Scientist: What surface does this binder cover on its target, the ribonuclease VapC from Prosthecobacter? These are the starting sequences.

Target: MSILLDSSVLIAALAPDEDRHEECLALLMKGDCVICAHALLETFSTLTGGKLGMKVDADVVAQLLSLTVIPRVHLVELSAEDILKALRVARKHGVRGGAVYDYVHLVAARKAEVTELYTVNLTDFQALRRQGDPEIRRP

Binder: QRRRSRGKLSPSEKEELAAIVEFWGKRLKRYKKSGDDDEWKRYARKLFKYLRRLFGGDFEVVEEVFKDDPELSRLLQEFMKDEQ

Folding the sequences together gives this model.
């Protein structure tokens, strides 16, 4: 009965001029959601890489994550064993190429036993979802 | 790992907050150059609301960073009055 937020929700929560910012920020502010540790890297990549119309300095992004996200979420870490186990069945989930990065969020969601996964990329996650996965919701 | 809420930030954490606020201030100035004045003011108020929700207990850091920009400082003071 907990919620996992993917990186798209974190990104929108942290950027006030992004679409759905208010809804994503509200999810973060609940203070009890789960994220995969990989979401930190995806958020870093997006904020530093220029996709939001400017390139944030790396240390500023690290500070932002440390001050705003870490105190409000529960991190799920995936061991090499967790990852390899998931990769061995990835074909059955239709996962190849870059889809693995969305798939990692589903793997983390299963490990944390969450019931809902929130993402702004609903279609991408619905395509990967199989029985036993959380419900996919858009903020 | 971290708890749902935090007390007041340490001195080093306040320096980190100042850097974040400076980043958002620079982004806001770029919007002013590219948008009309009413849109810019609306974005500024969204930014202040965002910072207030995340950092309300240390909001003096936000005030200090924006001191160097008279327009932002005025908008921030208006925001703080409107907030009751």
């Amino acid at each position: 009965m907990s919620i996992l937020l993917d990186s798209s929700v974190l990104i929108a929560a942290l950027a006030p001029d992004e679409d759905r910012h208010e809804e994503c920020l509200a999810l973060l502010m609940k203070g009890d959601c789960v994220i995969c540790a990989h979401a930190l890297l995806e958020t870093f990549s997006t904020l530093t890489g220029g996709k939001l119309g400017m390139k944030v300095d790396a240390d500023v992004v690290a500070q932002l994550l440390s001050l705003t996200v870490i105190p409000r979420v529960h991190l799920v870490e995936l061991s090499a064993e967790d990852i390899l186990k998931a990769l061995r069945v990835a074909r059955k989930h239709g996962v190849r190429g870059g889809a693995v990065y969305d798939y990692v969020h589903l793997v983390a969601a299963r490990k944390a036993e969450v019931t809902e996964l929130y993402t702004v990329n609903l279609t991408d996650f619905q395509a990967l979802r199989r029985q036993g996965d959380p419900e996919i919701r858009r903020p | 790992q971290r708890r749902r809420s935090r007390g007041k930030l340490s001195p080093s954490e306040k320096e980190e907050l100042a850097a974040i606020v400076e980043f958002w201030g620079k982004r806001l100035k770029r919007y002013k150059k590219s948008g009309d004045d009413d849109e810019w003011k609306r974005y500024a108020r969204k930014l202040f609301k965002y910072l207030r929700r995340l950092f309300g207990g240390d909001f003096e850091v936000v005030e200090e960073v924006f001191k160097d920009d008279p327009e932002l400082s005025r908008l921030l003071q208006e925001f703080m009055k409107d907030e009751q």

Colleague: It covers a largely hydrophobic patch of helices and loops with charged edges. The binder's first helix lies across the target's Met54, Val60, Leu64 and Leu67, while its second passes the target's Pro16, Asp17 and Leu25. All structures here are computed, and so is every verdict on whether a mutation helps or harms binding.

Scientist: Take the starting binder as the baseline. What happens with A19V, K26Q and K49R?

Colleague: Ala19 grazes the target's Val60 and Gln63, Lys26 has no steady partner, and Lys49 brushes the target's Glu22. This mutant is predicted to stabilize the complex and becomes the baseline. In a shifted pose, Val19 rests against the target's Gln63, Leu64 and Leu67, Gln26 reaches its Met54, and Arg49 remains marginal. The binder's Glu16 also gains a hydrogen bond to the target's Thr68. Valine's extra bulk plausibly suits the leucines, but no single mutation can be credited.

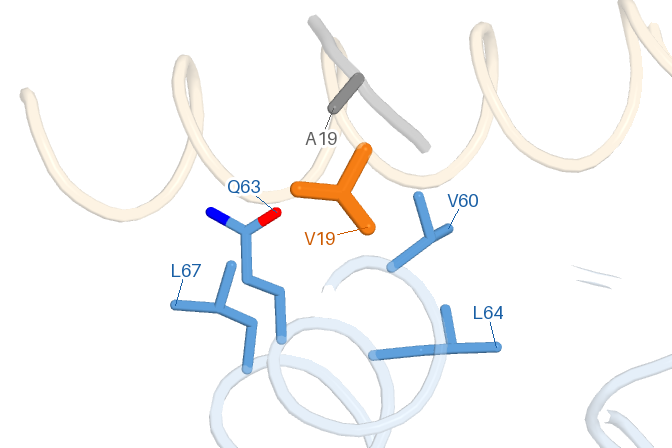
A19V beside the target's Val60, Gln63, Leu64 and Leu67, with the old side chain gray, the new one orange and target residues blue. Throughout, dashed lines are the polar contacts of just the one model drawn; the text follows the consensus of the predictions, so the two can differ.

Scientist: What about E16L, I20V and Y43W?

Colleague: On the target, Glu16 touches Leu67, hydrogen-bonds to Thr68 and forms a salt bridge with Arg72. Ile20 skims Leu64 and Thr68, and Tyr43 lies against Asp17. Predicted affinity decreases sharply. Leu16 keeps only the Leu67 contact, and Val20 remains peripheral. Trp43 hydrogen-bonds to the target's Asp17, but the binder's Tyr31 stops doing so. The lost polar contacts may explain part of the drop.

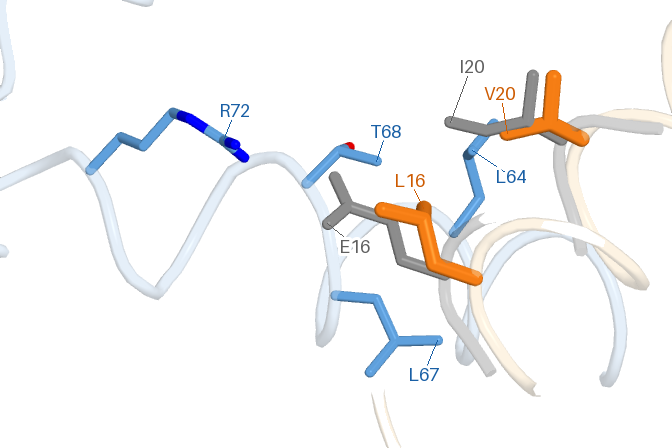
E16L and I20V with the target's Leu64, Leu67, Thr68 and Arg72.

Scientist: And E16S with Q26D and R53H?

Colleague: Besides Glu16, this replaces Gln26, which sits on the target's Met54, and Arg53, which pairs with the target's Glu22 and lies along its Leu25. The combination is predicted to destabilize the complex greatly. Ser16 retains just Leu67, Asp26 has no steady contact, and His53 meets the target's Met29 instead. Two salt bridges disappear together, a likely cost that cannot be divided among the mutations.

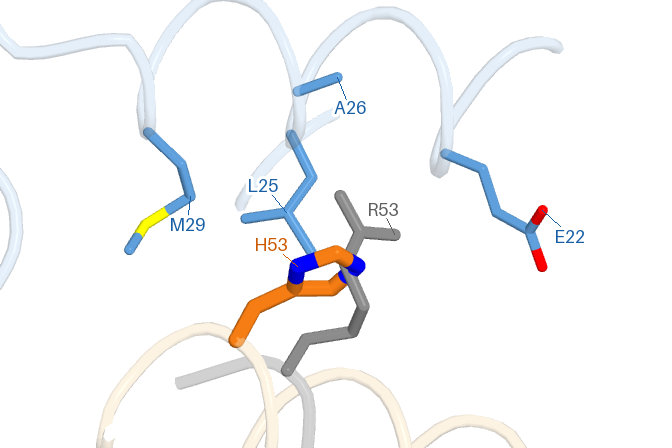
R53H with the target's Glu22, Leu25, Ala26 and Met29.

Scientist: What does E16K do alone?

Colleague: It reverses the charge that faces the target's Arg72, beside Leu67 and Thr68. Predicted affinity decreases. The pose shifts, Lys16 settles against the target's Gln63, and the binder's Val19 trades Gln63 and Leu64 for Val60. Lysine cannot pair with arginine, which probably frees the helix to slide.

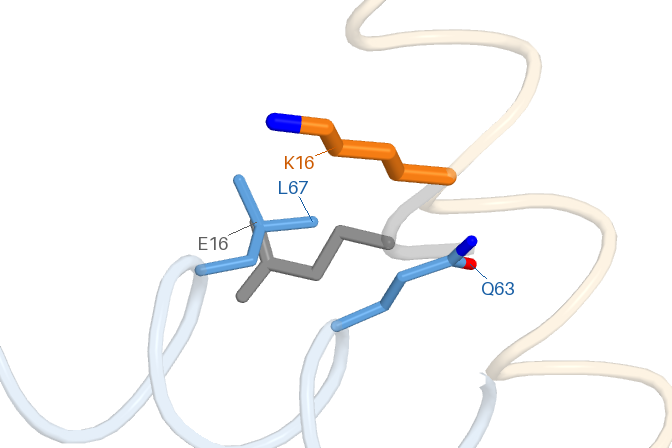
E16K with the target's Gln63 and Leu67, the old binder laid onto the new pose.

Scientist: Suppose the mutations are Q26Y, R27T and R30V.

Colleague: All three original residues touch the target's Met54, and Arg27 also forms a salt bridge with its Asp17. This mutant is predicted to destabilize the complex. The binder adopts a different pose, with Tyr26 against the target's Val60, Gln63, Leu64 and Leu67, while Thr27 and Val30 hardly reach the surface. The new aromatic packing apparently does not replace the old hold on Met54 and Asp17.

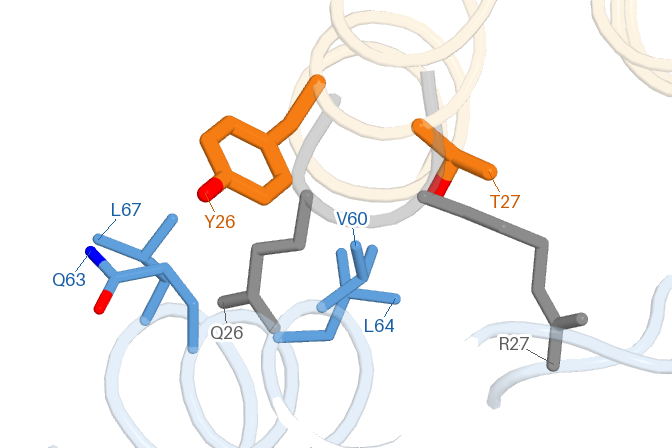
Q26Y and R27T with the target's Val60, Gln63, Leu64 and Leu67, the old binder laid onto the new pose.

Scientist: How do R30D, Y43I and R49Y fare?

Colleague: Arg30 leans on the target's Met54, Tyr43 on its Asp17, and Arg49 just reaches its Glu22. Together they bring a decrease in predicted affinity. Asp30 loses Met54, Ile43 still touches Asp17, and Tyr49 lies against Glu22, whose salt bridge passes from the binder's Arg53 to its Lys46. A short, charged aspartate seems a poor partner for methionine, though the other mutations may contribute.

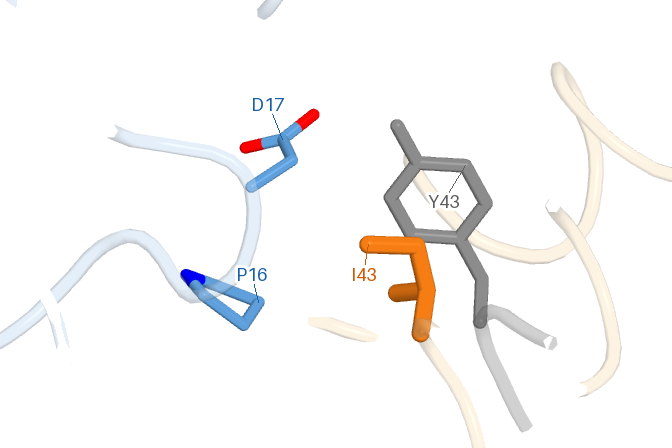
Y43I with the target's Pro16 and Asp17.

Scientist: What about E16L by itself?

Colleague: It removes the carboxylate that engages the target's Thr68 and Arg72 next to Leu67. The swap is predicted to destabilize the complex. Leu16 fits against both Leu67 and Thr68, but can form neither the hydrogen bond nor the salt bridge. The binder's Glu22 also ends up near the target's similarly charged Asp57. Hydrophobic contact alone appears insufficient here.

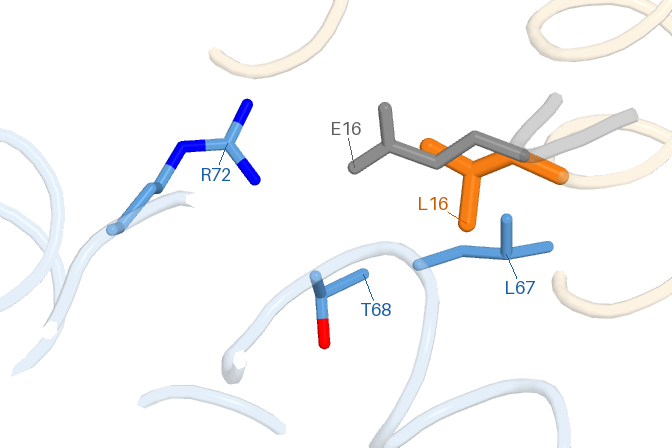
E16L with the target's Leu67, Thr68 and Arg72.

Scientist: And E16G?

Colleague: That removes the whole side chain spanning the target's Leu67, Thr68 and Arg72. Predicted affinity decreases steeply. Gly16 scarcely meets Leu67, and the binder's Val19 leaves the target's Leu64 and Leu67, although its Ile20 gains some contact. Glycine gives up packing as well as polar bonds and tends to loosen helices, which could explain why it fares worse than leucine or lysine.

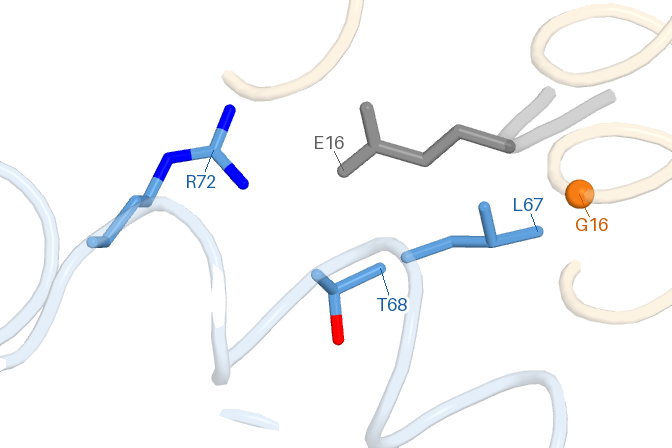
E16G with the target's Leu67, Thr68 and Arg72.

Scientist: What follows from E16K, R27D and Y43P together?

Colleague: Glu16 pairs with the target's Arg72, Arg27 pairs with its Asp17 while touching Met54, and Tyr43 also borders Asp17. Severe destabilization of the complex is predicted. No reliable pose emerges, so the new contacts are unknown. Reversing two paired charges and putting proline in a helix are all plausible causes.

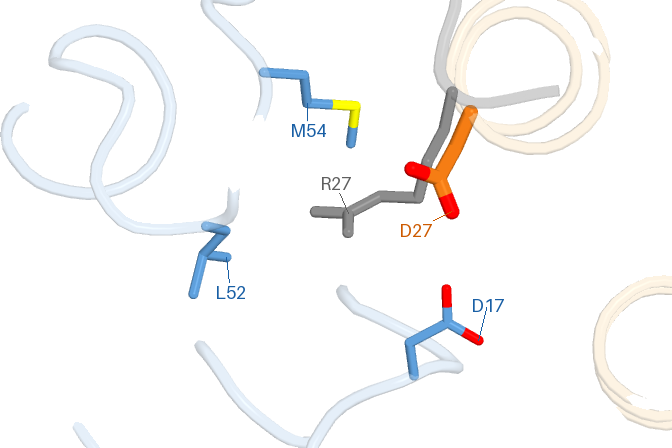
R27D with the target's Asp17, Leu52 and Met54.

Scientist: How about E15V, E16L and L54F?

Colleague: Glu15 and Glu16 flank the target's Leu67, with Glu16 also bonding to Thr68 and Arg72. The binder's Leu54 lightly touches the target's Leu25, Met29 and Arg72. There is a large decrease in predicted affinity. The binder's placement is too uncertain for contacts to explain it. E16L alone costs less, so the other mutations probably add to the damage.

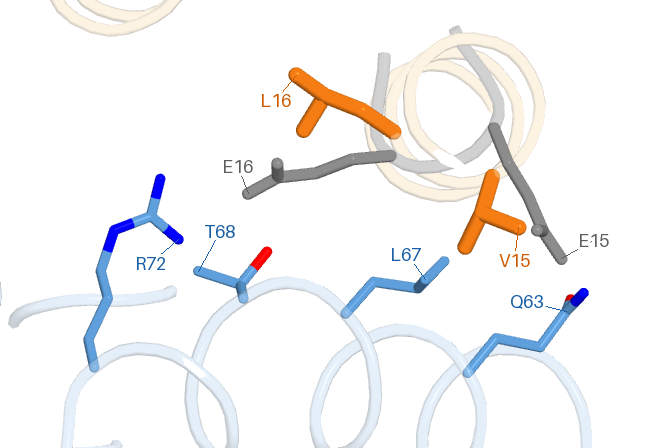
E16L and E15V with the target's Gln63, Leu67, Thr68 and Arg72, the mutant laid onto the earlier design's pose.

Scientist: What does R27H do?

Colleague: Arg27 lies across the target's Met54 and Asp17, forming a salt bridge with the latter. Histidine there is predicted to destabilize the complex. It still touches Met54 and hydrogen-bonds to Asp17, but the salt bridge is gone. Being shorter and mostly neutral, it probably complements the aspartate less well.

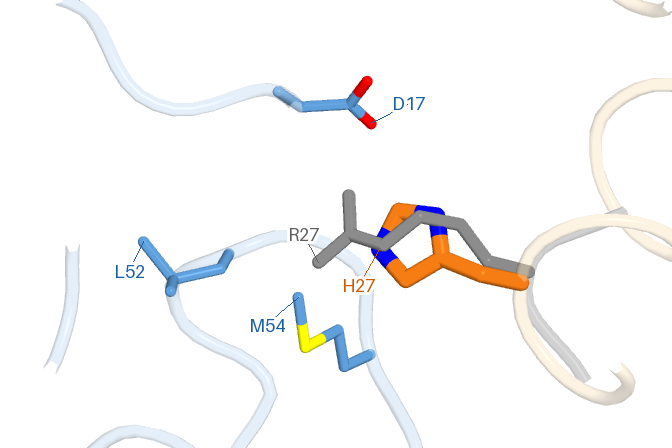
R27H with the target's Asp17, Leu52 and Met54.

Scientist: And R30Q?

Colleague: Arg30 rests on the target's Met54 without a salt bridge. With glutamine, predicted affinity increases, and this mutant becomes the baseline. Gln30 keeps the Met54 contact, while the binder's Phe23 and Trp24 both gain the target's Leu52. Shedding an unpaired charge may let the helix settle closer to that loop.

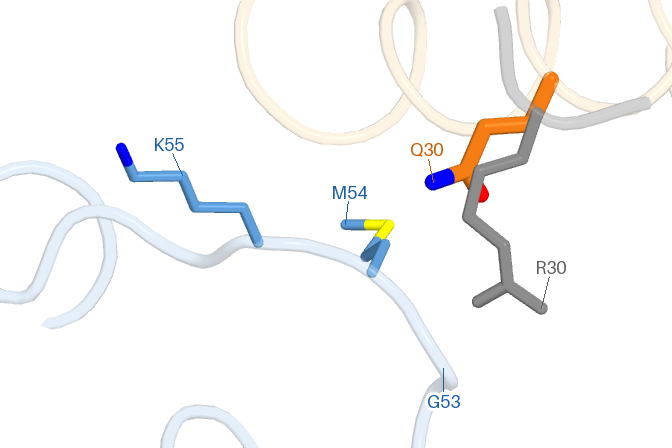
R30Q with the target's Gly53, Met54 and Lys55.

Scientist: What happens with R27I?

Colleague: In this baseline, Arg27 touches the target's Asp17, Leu52 and Met54, with a salt bridge to Asp17 and a hydrogen bond to Leu52's backbone. The mutation is predicted to destabilize the complex markedly. Ile27 keeps only Met54, and the binder's Trp24 loses the target's Leu14, although its Gln26 finds the target's Asp57. Arginine seems to link two target loops in a way isoleucine cannot.

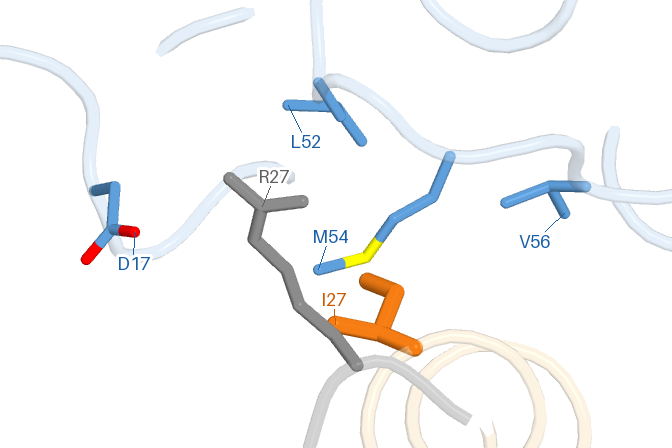
R27I with the target's Asp17, Leu52, Met54 and Val56.

Scientist: What about L54D, on the second helix?

Colleague: The binder's Leu54 now sits against the target's Met29. Predicted affinity decreases greatly. Asp54 only grazes the target's Leu25, and farther away the binder's Phe23 loses the target's Leu52, Val60 and Val61 while gaining Ala15. A charge in this nonpolar spot may disturb how the whole binder sits.

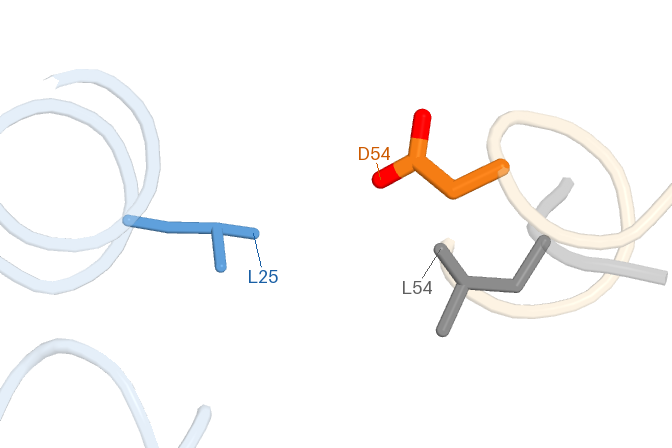
L54D with the target's Leu25, the old binder laid onto the new pose.

Scientist: And K46R?

Colleague: Lys46 lies along the target's Pro16 and Asp17. Arginine is predicted to destabilize the complex. It keeps both contacts and adds hydrogen bonds to the backbone of the target's Pro16 and Glu18, so the contacts do not explain the result.

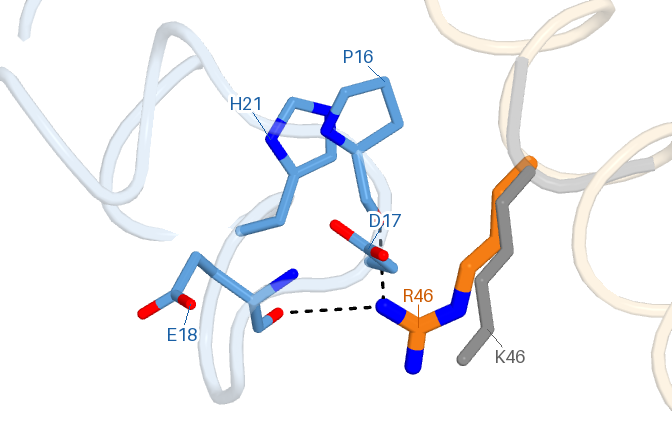
K46R with the target's Pro16, Asp17, Glu18 and His21.

Scientist: How does E16K fare with E22L and L47M?

Colleague: Glu16 engages the target's Leu67, Thr68 and Arg72, the binder's Glu22 touches the target's Val60, and Leu47 brushes its Pro16. Predicted affinity decreases heavily. There is no trustworthy pose to inspect. Losing the Arg72 salt bridge is a suspect, but the other mutations' roles are unresolved.

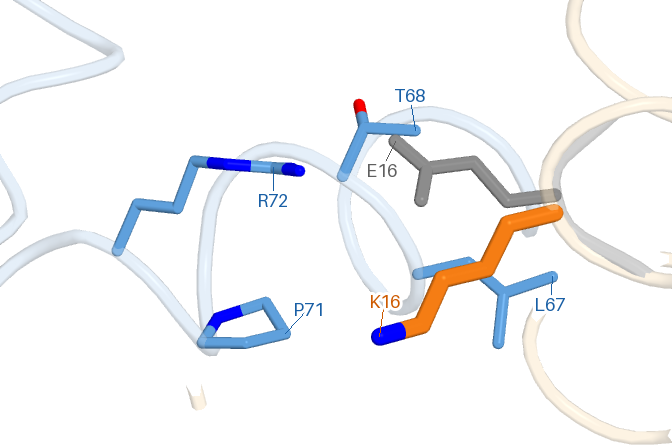
E16K with the target's Leu67, Thr68, Pro71 and Arg72.

Scientist: What does Y50H change?

Colleague: Tyr50 nestles among the target's Leu14, Pro16, His21 and Leu25, hydrogen-bonding to Leu14's backbone. The replacement is predicted to destabilize the complex substantially. His50 retains only Leu25, and the binder's Phe23 again loses the target's Leu52, Val60 and Val61. The smaller ring probably cannot both fill the site and reach the backbone.

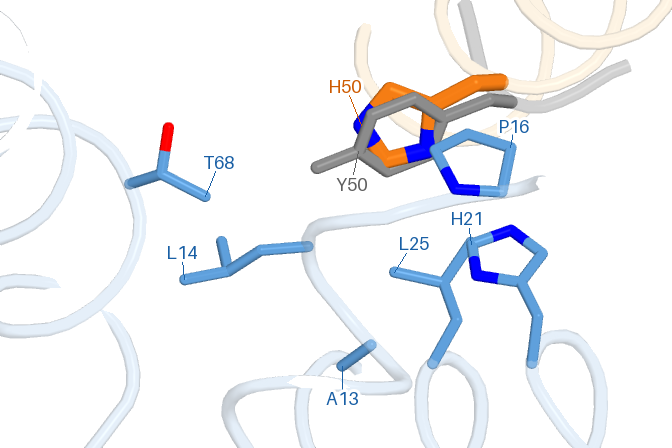
Y50H with the target's Ala13, Leu14, Pro16, His21, Leu25 and Thr68.

Scientist: And L54K?

Colleague: This again replaces the leucine against the target's Met29. A sharp decrease in predicted affinity follows. Lys54 brings a positive charge near the target's Arg72, and the binder's Phe23 and Trp24 lose contacts. Repulsion may contribute, but since aspartate also fares badly, losing the hydrophobic side chain is the likelier shared cause.

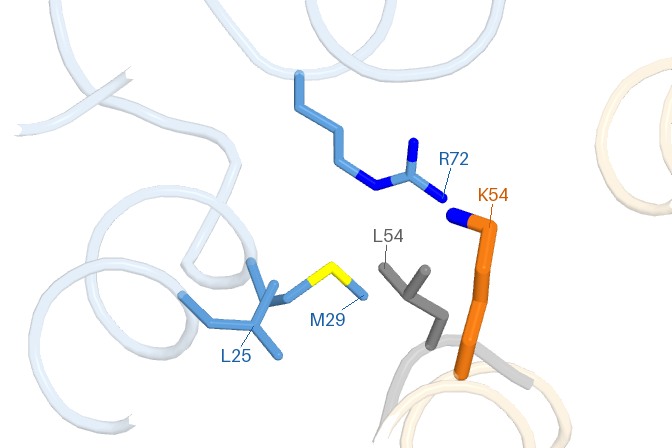
L54K with the target's Leu25, Met29 and Arg72.

Scientist: What about Q30L?

Colleague: Gln30 touches the target's Met54. Leucine is predicted to stabilize the complex, and the mutation is kept. Leu30 stays on Met54, and the binder's Tyr50 gains a hydrogen bond to the backbone of the target's Ala13. A nonpolar side chain of this reach probably suits methionine better than an amide does.

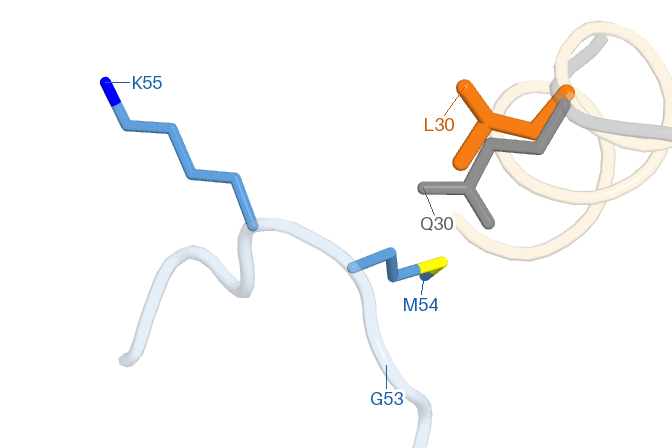
Q30L with the target's Gly53, Met54 and Lys55.

Scientist: Which design comes out best overall?

Colleague: That one, carrying A19V, K26Q, R30L and K49R relative to the start. Its predicted affinity is far higher, and its interface is modelled with confidence.

Final binder: QRRRSRGKLSPSEKEELAVIVEFWGQRLKLYKKSGDDDEWKRYARKLFRYLRRLFGGDFEVVEEVFKDDPELSRLLQEFMKDEQ

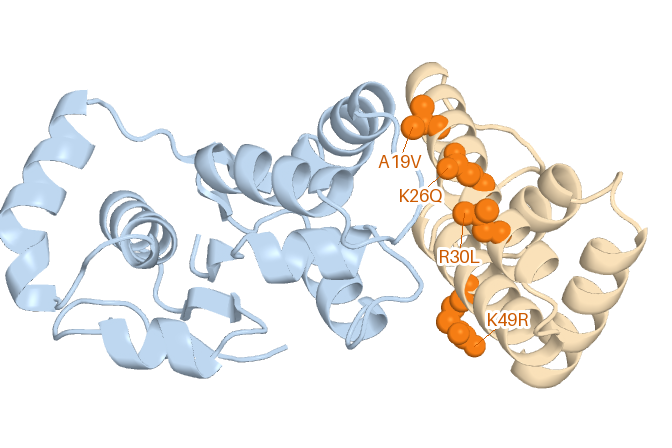
The whole final complex, with the target pale blue, the binder pale orange and side chains that differ from the start as orange spheres.

Scientist: So what does this target want from a binder?

Colleague: The predictions favor a hydrophobic center held by well-placed polar bonds. The binder's Val19, Phe23 and Trp24 cover the target's nonpolar patch, though none is tested alone. Position 30 does best with leucine against the target's Met54. Position 16 prefers glutamate for the target's Thr68 and Arg72, and position 27 prefers arginine for its Asp17 and Leu52 backbone. On the second helix, Tyr50 supplies both a large ring and backbone hydrogen bonds, position 54 favors leucine, and position 46 favors lysine over arginine.

The predictions argue against trading the salt bridges at binder positions 16 and 27 for hydrophobic contact, shrinking Tyr50, or putting either charge at position 54. Extra hydrogen bonds alone do not guarantee higher predicted affinity.